A binder for this site on a class I cytochrome c from Sulfuricurvum faces a mixed chemical problem. The surface combines charged side chains, small polar groups and modest nonpolar patches, spread over helices and loops. Covering it displaces water, a cost that must be repaid through close packing and well-placed polar partners.

Target sequence: MMKKLLVLSVLGVSALCAADGAKLFGAKCAECHGGDGKDVSISGKAIAGDAATLTKLVGYKNGSFGGEQKATMQGSIAGLSDDDLKAIAAHVGTLK

Starting design, an 83-residue minibinder: QSESEREEEAMERIKRAVRVYARIFREYIENAKTFSVEMARAVRKDFRRFLRKNSSPVTREYAREAREEMEELYEEAVRLKEQ

The predicted pose of the binder on its target:
Amino acid sequence: MMKKLLVLSVLGVSALCAADGAKLFGAKCAECHGGDGKDVSISGKAIAGDAATLTKLVGYKNGSFGGEQKATMQGSIAGLSDDDLKAIAAHVGTLK
Amino acid sequence: QSESEREEEAMERIKRAVRVYARIFREYIENAKTFSVEMARAVRKDFRRFLRKNSSPVTREYAREAREEMEELYEEAVRLKEQ
């Protein structure tokens, strides 16, 4: 019983760190990438678990990174702060 | 997979993309500081390319209507930015 509560406490901290990222992902990303980050029908590539997500998002935002849909990604995240991008990247990193 | 299921998936793919691009341009209309005219033009170009790559007989009329609606959103965003 007590060990279970300590584990939940640790998990709770991790969940809090990812909470805004999941909300932002749902609002800004999931329609194209799928809620699980595996939809390739619009984006062409699965993004679930991509450890380079933050680097890519920063590059999209400043225009230094991108492929065929560069402007679309840049426009999709144009209003997001660097902290928002960090939160999204953390969430994407947890997707399996 | 039946032909009916493929047609449904193709139409849903187009509808999802239209919702995303419309949201981008509506955000530009509501906040002109979010974008430049060059960015809006590039997003429009991406949308038009998406429609060409996903062209099919089943989606053709919807895609044509969506392109017209999106052009109106684009023009409004640019008009407000240039005022």

The binder presents two helices. The first runs past target residues K28, E31, C32, D39, S41, I42, T72, G75 and S76, while the second lies mainly along the target's E68 to Q74 stretch. All structures and effects of sequence changes are inferred from computer prediction, not measured. Each variant is compared with the working design, the best so far, and replacements always refer to binder positions.

## Variant 1: position 13

Replacing R with Y at position 13 is predicted to impair binding. The arginine, in the first helix, packs against target S41, whereas the tyrosine variant has no reliable pose. A rigid ring may fit beside this loop less readily than a flexible, positive chain. The starting sequence remains the working design.

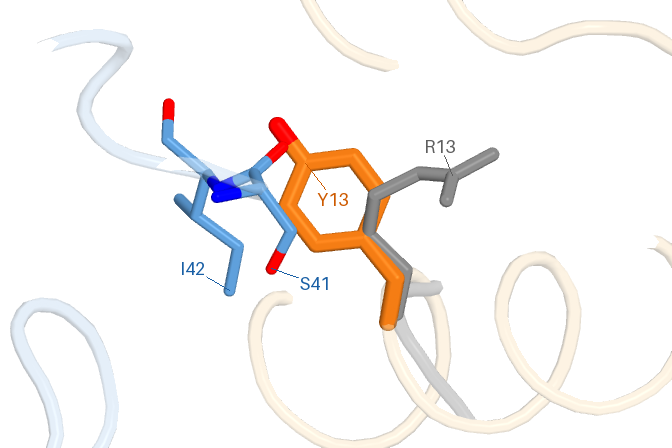
R to Y at position 13, overlaid on the earlier design's pose near target S41 and I42, with the old side chain gray, the new one orange and target residues blue. Dashes in these pictures mark polar contacts in a single prediction; the description keeps to bonds found in a majority of the models.

## Variant 2: position 49

With R to H at position 49, the variant scores level with the working design and is not adopted. From the second helix, arginine packs against target E68 and hydrogen-bonds to its backbone. Histidine also packs and hydrogen-bonds with E68, which may explain why it serves about as well.

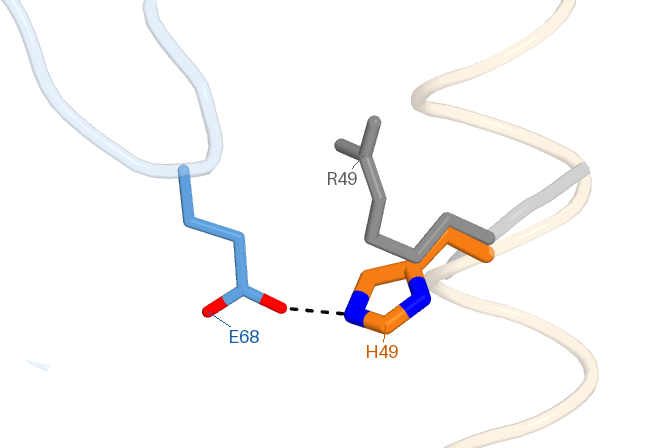
R to H at position 49, beside target E68.

## Variant 3: positions 20 and 43

The pair V to K at position 20 and V to A at position 43 scores far below the working design and is discarded. Binder V20 packs against target E31 and C32, and binder V43 against target A71. With both replaced, the model finds no dependable pose. Lysine may force a charge into a close-packed spot, and alanine may leave a gap, but their effects cannot be separated.

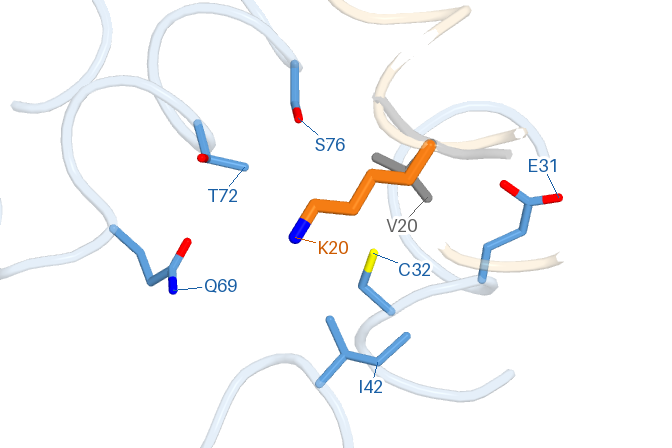
V to K at position 20, with target E31, C32, I42 and T72 among the residues shown.

## Variant 4: position 53

Changing K to L at position 53 leaves predicted binding essentially unchanged, and lysine stays. The salt bridge to target E68 disappears, leucine finds no lasting partner, and binder R49 stops packing on E68. The bridge seems to contribute little, as is common for ion pairs that compete with water.

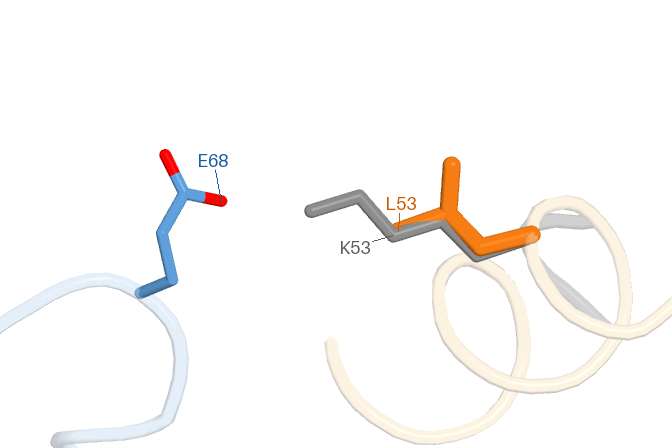
K to L at position 53, near target E68.

## Variant 5: position 39

The replacement M to L at position 39 is predicted to improve binding. Methionine, in the second helix, packs against target Q74. Leucine keeps that contact and adds target A71. Its branched, less flexible side chain probably covers this patch better while giving up less freedom of motion. The working design now includes L39.

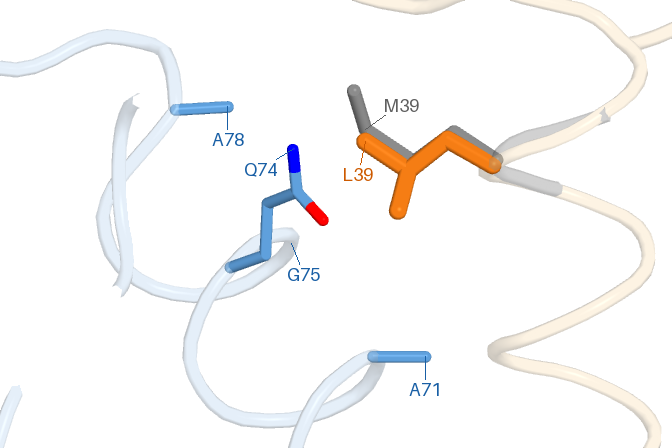
M to L at position 39, facing target A71, Q74, G75 and A78.

## Variant 6: positions 24 and 27

Together, I to V at position 24 and E to Q at position 27 make the design far less likely to bind, by the model. Binder I24 rests on target G75 and S76, and binder E27 forms a salt bridge with target K28. The variant shortens one side chain, neutralizes the other and has no trustworthy pose. Either loss could be responsible, and neither replacement is kept.

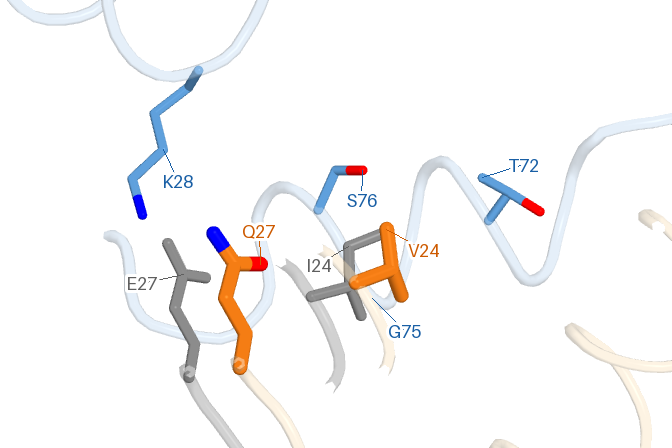
I to V at position 24 and E to Q at position 27, near target K28, T72, G75 and S76.

## Variant 7: position 42

A variant with A to L at position 42 scores about the same as the working design, so alanine remains. Both side chains only graze target A71 from the second helix. The larger residue is accommodated, but its extra nonpolar surface finds little to cover.

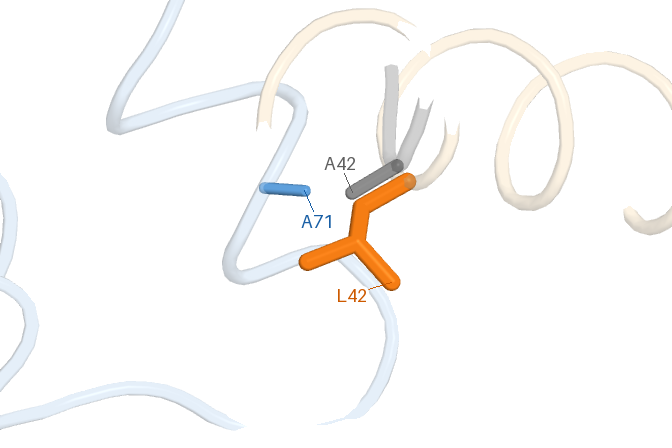
A to L at position 42, near target A71.

## Variant 8: positions 13 and 28

Combining R to K at position 13 with Y to F at position 28 scores above the working design. Lysine retains the packing on target S41, hydrogen-bonds to its backbone and also reaches target I42. At position 28, tyrosine only brushes target G75, whereas phenylalanine packs against it. Glycine has no side chain, so a flat ring can approach its backbone closely. Either replacement may supply the gain, and both are carried forward.

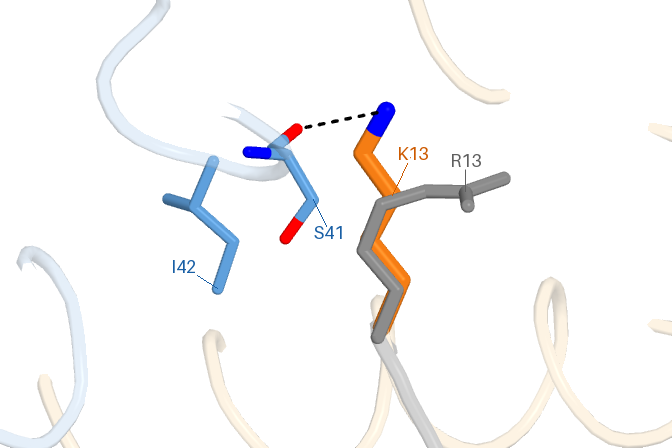
R to K at position 13, beside target S41 and I42.

## Variant 9: positions 17 and 53

Predicted binding holds steady with A to I at position 17 and K to F at position 53. Isoleucine packs against target I42, which alanine scarcely reaches, and binder F50 gains contact with target Q69. Phenylalanine at 53 gives up the salt bridge to target E68 without finding a stable partner. The added packing brings no net benefit, and the pair is set aside.

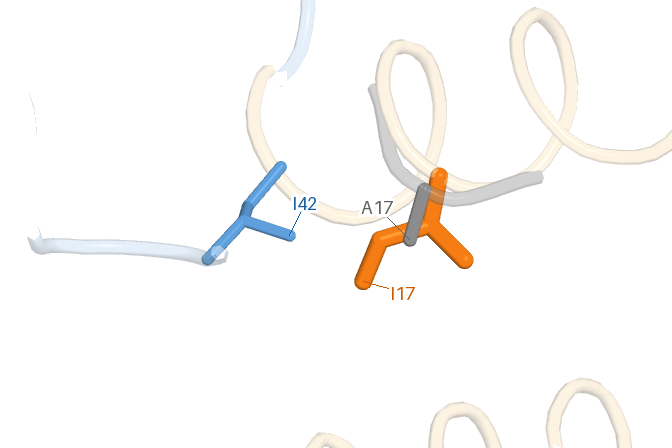
A to I at position 17, next to target I42.

## Variant 10: positions 4 and 32

The replacements S to E at position 4 and A to P at position 32 are predicted to improve binding, and both enter the working design. Neither position touches the target consistently, before or after, so contacts do not explain the gain. Glutamate can stabilize the start of a helix, and proline can stiffen the loop in which position 32 lies, but these are only possibilities.

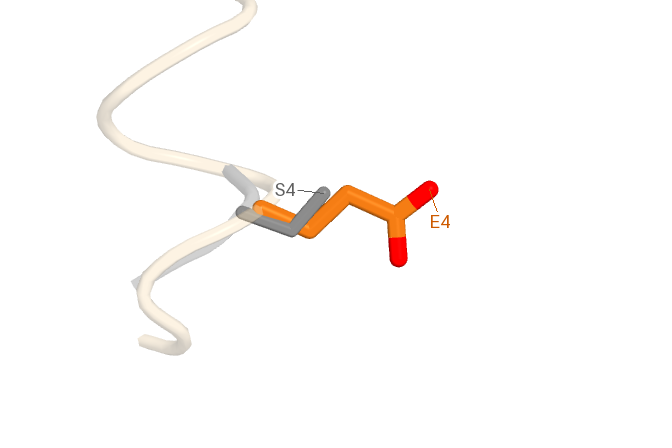
S to E at position 4, with no target residue close enough to be shown.

## Variant 11: position 28

With F to R at position 28, the variant falls far below the working design and is dropped. The ring's packing on target G75 is lost, and arginine makes no persistent contact. In the binder's loop, T34 also loses target G79. Contacts gained by binder K13 with target S41 and I42, and by binder F35 with target A78, do not compensate. This uncharged patch appears to suit a nonpolar ring much better than a flexible cation.

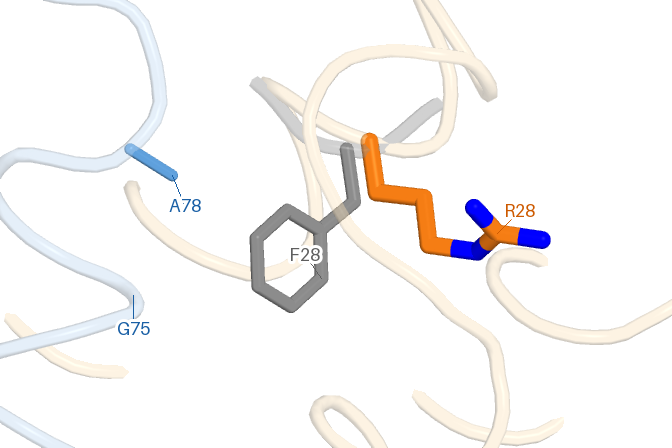
F to R at position 28, near target G75 and A78.

## Variant 12: positions 16 and 50

Introducing R to I at position 16 and F to Y at position 50 makes the design less likely to bind, by the model. Binder R16 hydrogen-bonds to the target's E31 backbone and to S41, forms a salt bridge with D39, and packs on I42. Isoleucine keeps only the packing. Meanwhile, tyrosine at 50 makes just a glancing contact with target I42, where phenylalanine packs. The lost polar network is a plausible cause, though both replacements may contribute. Neither is retained.

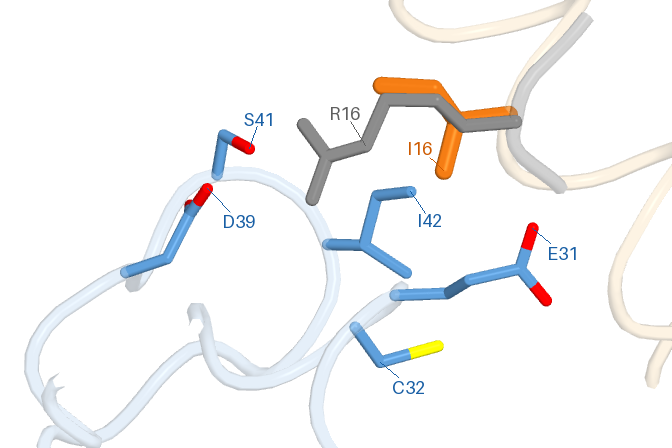
R to I at position 16, among target E31, C32, D39, S41 and I42.

## Variant 13: positions 28 and 49

The combination of F to T at position 28 and R to K at position 49 is predicted to impair binding severely, and is rejected. Threonine does not maintain the ring's contact with target G75, although binder F35 now packs on target G75 and A78. Lysine at 49 forms a salt bridge with target E68 in place of arginine's packing. Given variant 11, losing the ring is the likelier cause, but this pair does not isolate it.

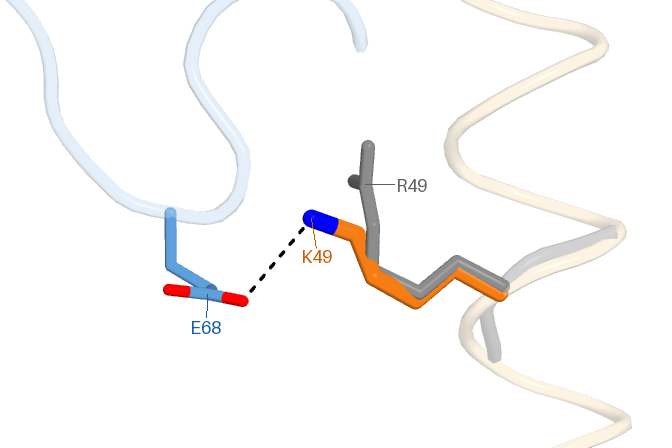
R to K at position 49, beside target E68.

## Variant 14: positions 17 and 46

With A to S at position 17 and D to E at position 46, the variant scores on a par with the working design, which stays unchanged. Serine, like alanine, hardly meets target I42. Glutamate preserves aspartate's hydrogen bonds to the side chain and backbone of target T72, adds one to the A71 backbone, and packs on Q69 and A71. Binder K13 and I24 also gain packing, on target I42 and T72 respectively. More contacts need not mean better predicted binding, perhaps because the longer acid costs more to hold in place.

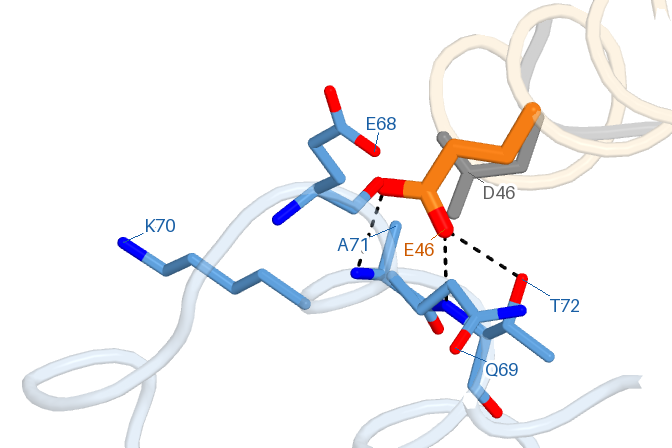
D to E at position 46, alongside target E68 through T72.

## Variant 15: position 42

Replacing A with V at position 42 makes binding much less likely, by the model, so alanine is kept. Valine packs on target A71, which alanine only skims, while binder T34 loses target G79. Size alone is a poor explanation, since leucine is tolerated in variant 7, albeit in an earlier working design. Valine branches close to the backbone and is less favorable in helices, so it may strain the second helix or shift its seating.

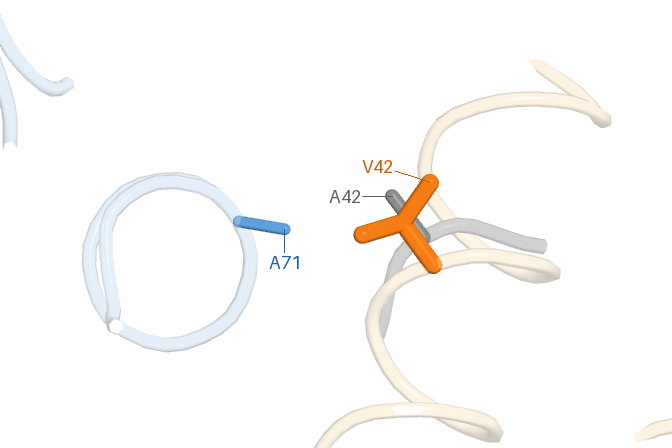
A to V at position 42, against target A71.

## Variant 16: position 16

The single replacement R to L at position 16 scores below the working design and is not taken up. Leucine packs against target E31 and I42 but cannot reproduce arginine's salt bridge to D39 or its hydrogen bonds to S41 and the E31 backbone. With no second replacement involved, this supports the inference that nonpolar packing cannot stand in for that network.

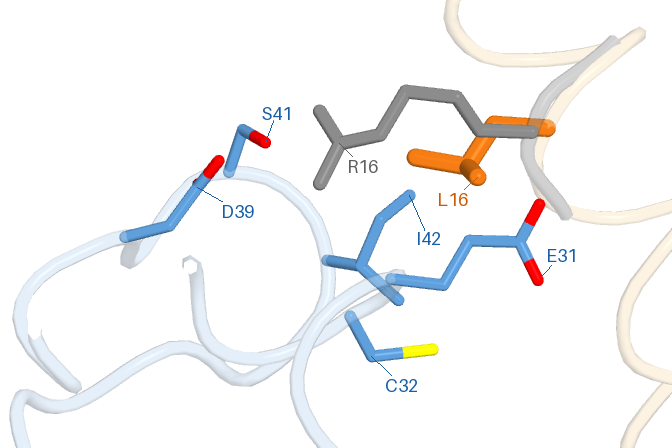
R to L at position 16, surrounded by target E31, C32, D39, S41 and I42.

## Variant 17: positions 16 and 19

Changing R to Q at both positions 16 and 19 is predicted to impair binding sharply, and the arginines remain. Binder Q16 keeps the hydrogen bond to the target's E31 backbone and packs on E31 and I42, but loses D39 and S41. Binder Q19 barely reaches target E31, with which arginine forms a salt bridge. This acidic region seems to need positive charge, though the share due to each position is unresolved.

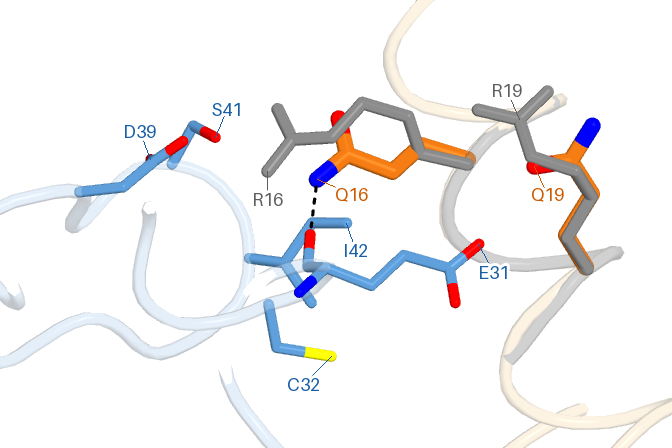
R to Q at positions 16 and 19, near target E31, C32, D39, S41 and I42.

## What the target asks of a binder

The best design carries S to E at position 4, R to K at 13, Y to F at 28, A to P at 32 and M to L at 39. It scores far above the starting design, and its interface is predicted with confidence.

Final design: QSEEEREEEAMEKIKRAVRVYARIFREFIENPKTFSVELARAVRKDFRRFLRKNSSPVTREYAREAREEMEELYEEAVRLKEQ

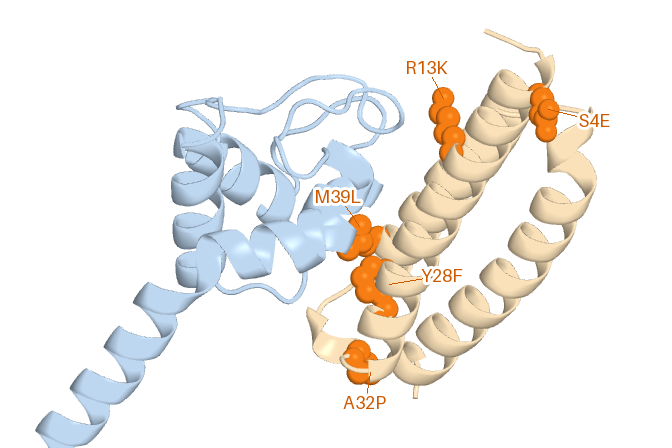
The final complex, with the target pale blue, the binder pale orange and side chains that differ from the start as orange spheres.

The predictions favor positive side chains facing target E31, D39 and S41. The clearest case is binder R16, which joins all three, flanked by K13 and R19. They also favor nonpolar packing along the target helix from A71 to S76, particularly binder F28 on G75 and binder L39 on A71 and Q74.

Binder V20, I24, E27, V43 and F50 are best preserved, although the evidence comes only from paired replacements. Target T72 is hydrogen-bonded by binder Y21, which is untested, and by an acid at position 46, where either length appears acceptable. Binder E4 and P32 help as a pair without any lasting target contact.

Position 17 appears permissive, as does the region facing target E68, where histidine at 49 or loss of the salt bridge from 53 makes little difference. The predictions argue against tyrosine at 13, uncharged residues at 16, charged or small polar residues in place of the ring at 28, and valine at 42.